Engineer: Which surface of calmodulin-like protein 5 does this 93-residue minibinder cover?

The target is: MAEQLSEEQVAEFKMAFDSVDKNRDGVVNMEELGAVMRALDQAPSEAMLKEFISQMDTDGDSAINFQEFLVAMAKMKALGGKGHLREAFRAFDLDGNGRISVDELKQATAKLGVTLSLEELDVMIREADVDQDGQVDYEEFLHILAQK

The starting binder is: SPNPNLTLEEQAKELFYEIDRQLAKDGRDKAEKIEEILEELEKRKELSERARRMVRKMKIVAKAIKEAKPEEYPPRLFLLKVMKRRLERLLAQ

Predicted complex (target, then binder):
Amino acid sequence: MAEQLSEEQVAEFKMAFDSVDKNRDGVVNMEELGAVMRALDQAPSEAMLKEFISQMDTDGDSAINFQEFLVAMAKMKALGGKGHLREAFRAFDLDGNGRISVDELKQATAKLGVTLSLEELDVMIREADVDQDGQVDYEEFLHILAQK
Amino acid sequence: SPNPNLTLEEQAKELFYEIDRQLAKDGRDKAEKIEEILEELEKRKELSERARRMVRKMKIVAKAIKEAKPEEYPPRLFLLKVMKRRLERLLAQ
């Protein structure tokens, strides 16, 4: 479990956890857990948060310490990690190159019955494309989903 | 909730707020609210035709979000958020 998380990931998780642990007692509740996960560009549903709390909260106070949080994150990574979000990204990434192109966005919207012009698609990609390479990578995908 | 006394700017802000909150919750009950706001926004005479067409397209995606299976929800929400960015730009013109 722990061998699937890098030292950089653990440090990032610790920083996010500490930023939310307001009373510095080493635990977070459900609302704070949601904030930690959003700070890490995870996009948990309420059902996923409730499942984490129910699996990890052994003392019944609905509080999660950092070690329990690490176990949950390693379990998520072992089961595919950000699996729903990465699977969602792969639904666009038809050629498997790790990026969403204009053509892939066109096909995704067409499946829903939405026709977008080439100009609209180009603009939408550019507005999502932080590094200006004309395509949206996974980190940009996550950023858009987590954006407030 | 739609409010017929809202200005276009206020109505757009409410829409953007609801879209940005959607991933933190089960999207089905909030997608109806998004659809309602888009329906009222589409009626505003202040919209350019480009903005009105985008709103119509966003209504289709919002309906698809309401009907999404769990694995379909993130890609459809991504589409809606990218379209929201485009609509923001159209409204600023």

Analyst: Mainly a hydrophobic hollow lined by target Phe92, Leu105, Met124, Phe141 and Leu145, with acidic Glu127 at its rim. The binder's fourth helix lies across it, flanked by the third. All structures and binding effects here are computed predictions, not laboratory measurements.

Engineer: Binder Arg76, in the fourth helix, rests against target Leu112. Is binding increased, decreased or unchanged by Arg76Phe?

Analyst: Greatly decreased, the prediction says. No reliable bound arrangement emerges, so contacts cannot explain it. Perhaps this position suits a flexible, polar side chain better than a rigid ring.

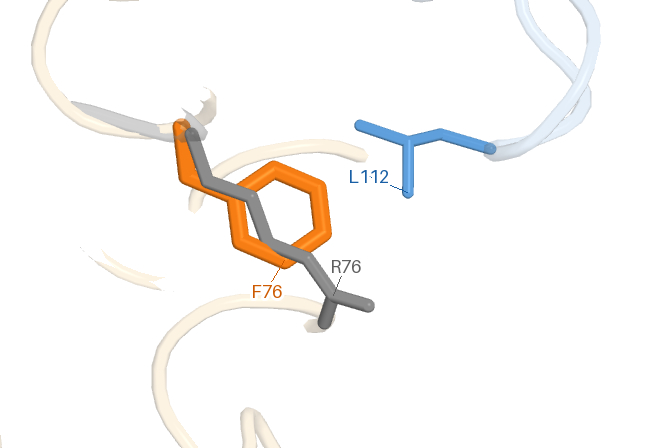
Arg76Phe overlaid on the earlier pose beside target Leu112, with the old side chain gray, the new orange and target residues blue. The close-ups each come from a single predicted structure, whose polar contacts are dashed; the text goes by what most predictions agree on, which may be fewer bonds.

Engineer: Binder Phe78 nestles among target Phe92, Ile100, Phe141, Ile144 and Leu145. Binder Lys81 touches Ile144 and hydrogen-bonds to the target's Gln147 backbone. Is Phe78Val/Lys81Tyr deleterious?

Analyst: Yes, it is predicted to be, and the binder's placement becomes uncertain. Valine probably underfills the pocket, though tyrosine may share the blame.

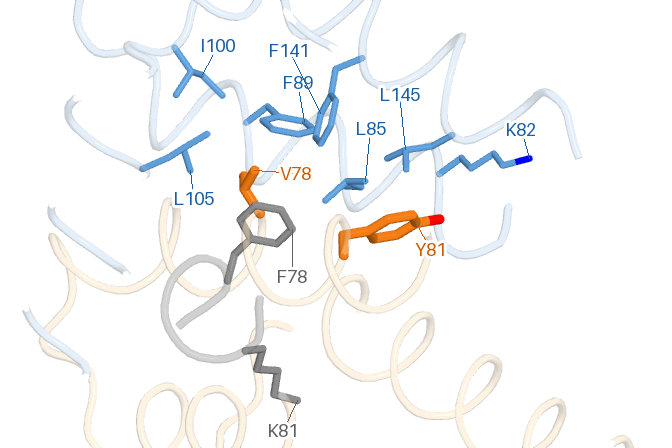
Phe78Val/Lys81Tyr, with target residues including Ile100, Phe141 and Leu145.

Engineer: Binder Arg76 and Leu77 touch target Leu112 and Leu145, respectively. Does Arg76Val/Leu77Thr weaken or strengthen the association?

Analyst: It weakens the modelled association, leaving no dependable pose. Both newcomers branch near the backbone, which may unsettle the helix, but their effects cannot be separated.

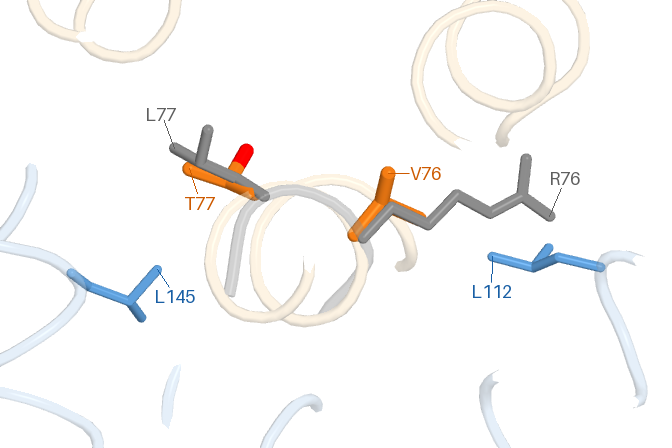
Arg76Val/Leu77Thr overlaid on the earlier pose, with target Leu112 and Leu145.

Engineer: Further along that helix, Met83 only grazes target Val114 and Met124. Does Met83Leu favour binding or disfavour it?

Analyst: It is expected to disfavour it. There is no trustworthy structure to inspect, but flexible methionine may fit a gap that branched leucine cannot.

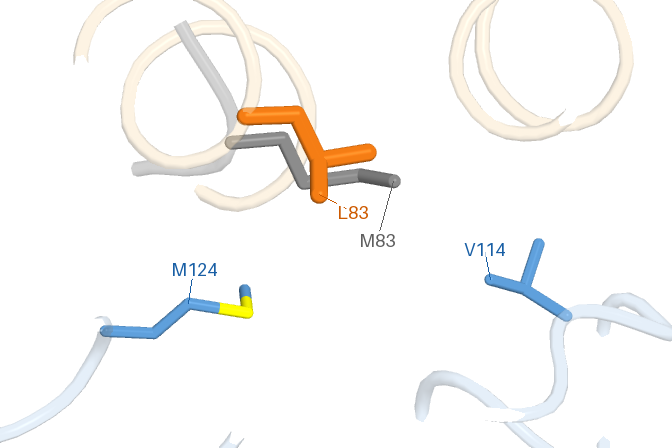
Met83Leu, with target Val114 and Met124.

Engineer: Binder Arg89, near that helix's end, forms a salt bridge with target Glu127. Which binds more strongly, Arg89Glu or the current lead, still the starting design?

Analyst: Neither; their predictions look equivalent. Glu89 puts like charges together, and the shifted binder also loses Arg86's bridge to Glu127. New packing, of binder Met54 on target Glu120 and binder Arg85 on Glu127, may compensate.

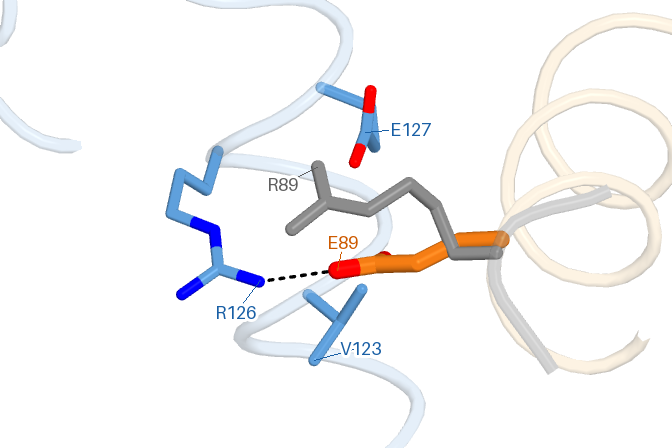
Arg89Glu, with the old binder overlaid on the new pose near target Val123, Arg126 and Glu127.

Engineer: Leu79, midway along the binder's fourth helix, contacts target Phe92, Leu105, Ala108 and Thr109. Does Leu79Ile raise, lower or preserve binding?

Analyst: It raises predicted binding and becomes the current lead. Ile79 keeps those partners except Leu105. The binder shifts, bringing its Val61 onto target Leu112 and its Phe78 onto target Val136. Moving the side chain's branch point may let its neighbours seat better.

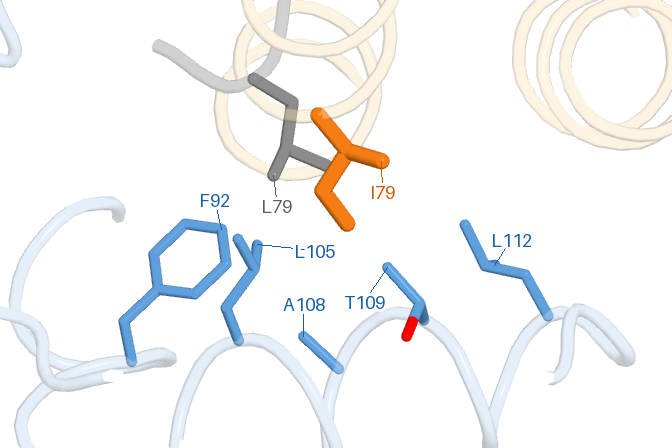
Leu79Ile among target Phe92, Leu105, Ala108, Thr109 and Leu112.

Engineer: Binder Ile19, in the first helix, has no consistent target contact, while Leu77 meets target Leu145. How would you classify the effect of Ile19Met/Leu77Phe?

Analyst: Computed binding is essentially unchanged. Despite a shifted pose, Met19 finds no steady partner and Phe77 still meets Leu145, so the ring seems to add little.

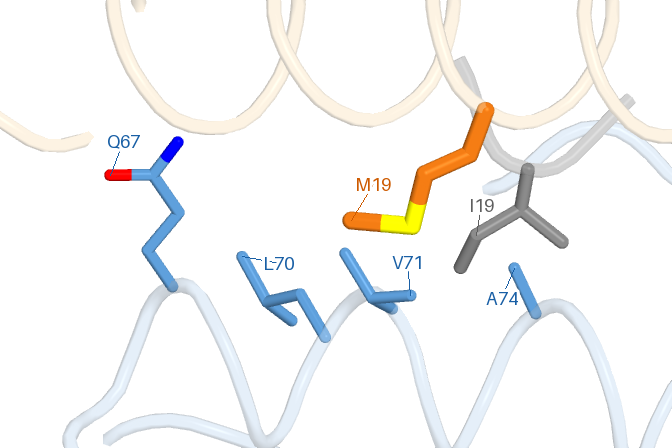
Ile19Met, with the old binder overlaid on the new pose and target Gln67, Leu70, Val71 and Ala74.

Engineer: Lys57, in the binder's third helix, lies against target Val114 and Leu116, hydrogen-bonds to Thr115's backbone and forms a salt bridge with Glu120. Binder Pro70, early in the fourth helix, has no regular partner. Is Lys57Asn/Pro70Leu deleterious?

Analyst: No; it is predicted to be advantageous, and both changes join the current lead. Asn57 keeps all but the salt bridge, while Leu70 makes no steady contact here. In the shifted pose, binder Ile60 and Met83 gain target Gly113 and Val114, respectively, though binder Val61 leaves Leu112. That reseating may help, but neither change can be credited alone.

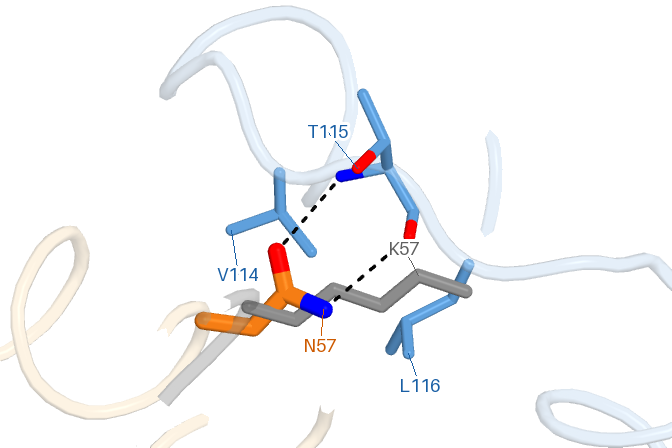
Lys57Asn, with the old binder overlaid on the new pose beside target Val114, Thr115 and Leu116.

Engineer: Ile60, also in the third helix, sits against the target loop at Gly113 and Val114. Does Ile60Trp weaken or strengthen the association?

Analyst: It weakens it in the prediction. Trp60 keeps both contacts and hydrogen-bonds to target Leu112's backbone, but binder Asn57 loses target Leu116 and binder Met83 loses Val114. The bulky ring may displace its neighbours from the loop.

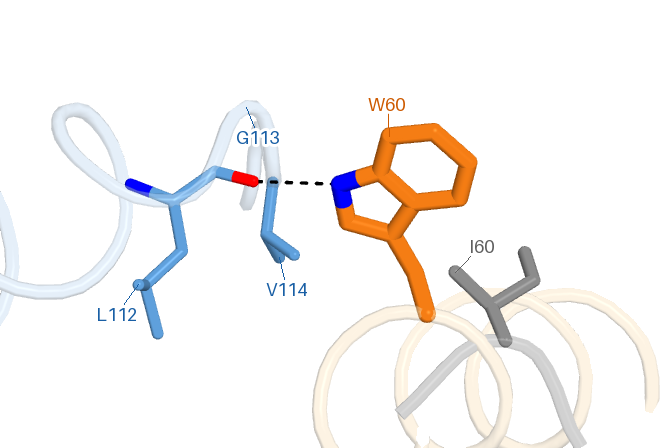
Ile60Trp beside target Leu112, Gly113 and Val114.

Engineer: Binder Phe78 fills the pocket around target Phe92 and Phe141. Binder Arg86 touches target Val123 and Met124 and pairs with Glu127. Does Phe78Arg/Arg86Phe favour binding or disfavour it?

Analyst: It strongly disfavours modelled binding, and no convincing pose remains. Burying a charge in an oily pocket is probably costly, and phenylalanine at 86 cannot form a salt bridge.

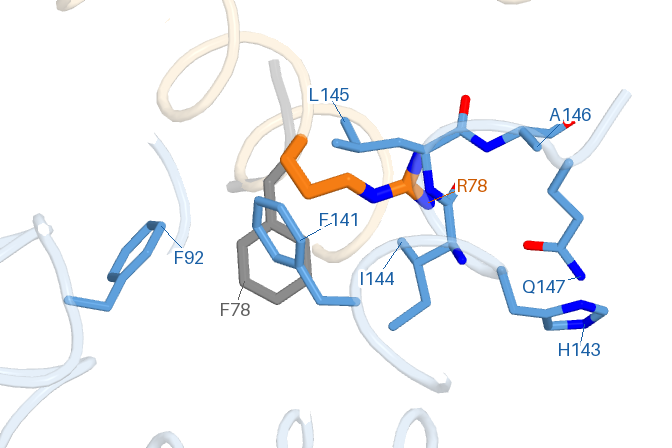
Phe78Arg overlaid on the earlier pose, with target residues including Phe92, Phe141, Ile144 and Leu145.

Engineer: Binder Lys81 holds target Ile144 and the Gln147 backbone, and Arg86 has the partners just described. How does Lys81Ile/Arg86Asn rank against the current lead?

Analyst: The current lead is predicted to bind more strongly. Ile81 keeps only Ile144, and Asn86 only Val123. Losing the hydrogen bond, salt bridge and some packing may outweigh the gains, which include a bridge from binder Arg50 to target Glu119.

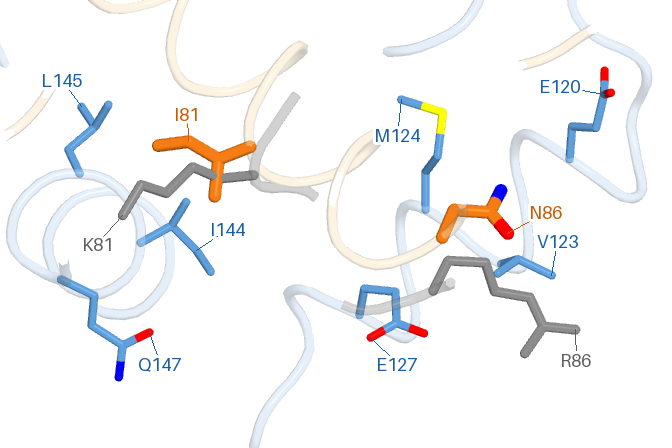
Lys81Ile/Arg86Asn, with target residues including Val123, Glu127, Ile144 and Gln147.

Engineer: Binder Val82 touches target Met124 and shares Ile144 with Lys81. Does Lys81Glu/Val82Leu raise, lower or preserve binding?

Analyst: It preserves computed binding, so the current lead stays. Leu82 trades Ile144 for target Leu105, while Glu81 keeps Ile144 but loses the hydrogen bond to Gln147. A gain and a loss may be cancelling.

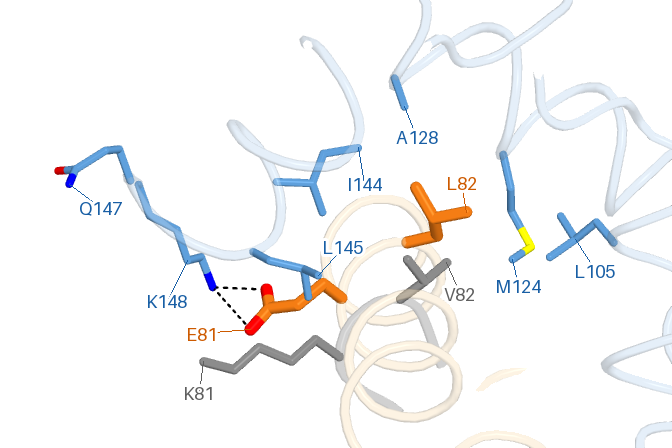
Lys81Glu/Val82Leu, with target residues including Leu105, Met124, Ile144 and Gln147.

Engineer: Leu23, in a binder loop, touches target Leu145, and Val82 again starts against Met124 and Ile144. Is Leu23Pro/Val82Leu deleterious?

Analyst: No; it is modelled as advantageous, and both changes enter the current lead. Pro23 has no lasting contact, while Leu82 spans target Leu105 and Met124. Binder Met83 also gains Met124, and binder Arg85 gains Ile144. Leucine plausibly fills the hollow better, this time with Lys81 retained, although proline may contribute.

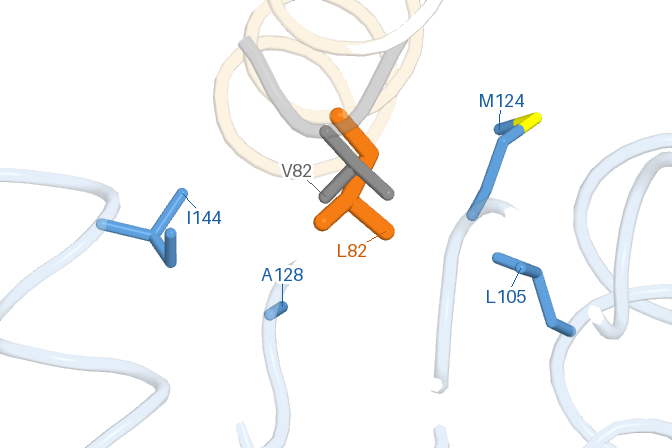
Val82Leu among target Leu105, Met124, Ala128 and Ile144.

Engineer: Binder Asp20, in the first helix, touches target Lys148, and Ala24, in the following loop, touches target Leu145. Is Asp20Ser/Ala24Tyr deleterious?

Analyst: No, the prediction is neutral. Neither new residue keeps a steady contact, suggesting those peripheral interactions matter little.

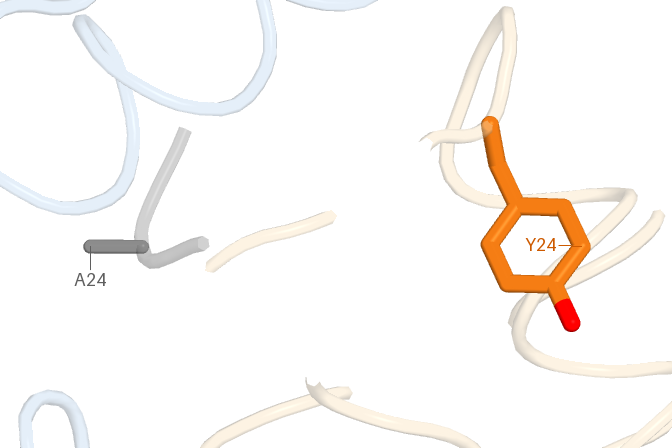
Ala24Tyr, with the old binder overlaid on the new pose and no target residue close enough to draw.

Engineer: Binder Ile60 now touches just target Gly113, and binder Arg89 pairs with Glu127. Does Ile60Lys/Arg89Lys weaken or strengthen the association?

Analyst: It is expected to do neither, and is not kept. Lys60 hydrogen-bonds to Gly113's backbone and Lys89 maintains the salt bridge, so both seem adequate substitutes.

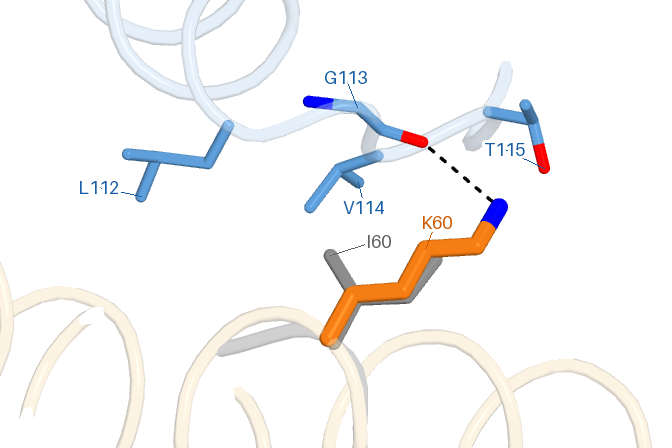
Ile60Lys beside target Leu112, Gly113, Val114 and Thr115.

Engineer: Which design is best overall?

Analyst: The one carrying Leu23Pro/Lys57Asn/Pro70Leu/Leu79Ile/Val82Leu, predicted to bind far better than the start. In its confidently modelled interface, binder Leu70 does reach target Met48 and Leu79.

Its sequence is: SPNPNLTLEEQAKELFYEIDRQPAKDGRDKAEKIEEILEELEKRKELSERARRMVRNMKIVAKAIKEAKLEEYPPRLFILKLMKRRLERLLAQ

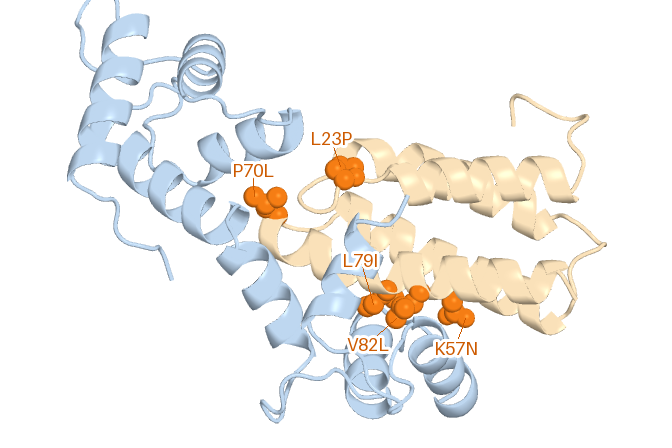
The final complex, with the target pale blue, the binder pale orange and side chains that differ from the start as orange spheres.

Engineer: What does this target want from a binder?

Analyst: The predictions favour a closely fitted hydrophobic face on the binder's fourth helix: aromatic Phe78, branched Ile79, flexible Met83 and probably leucine at 82. Around it they favour long, basic side chains at 76, 81 and 86, while the charge at 89 matters less. On the third helix, neutral Asn57 suffices to hold the target loop.

They disfavour phenylalanine at 76, tryptophan at 60 and leucine at 83. Small or charged residues at 78, and removing the polar contacts of 81 and 86 together, also look costly, though that evidence comes from paired changes.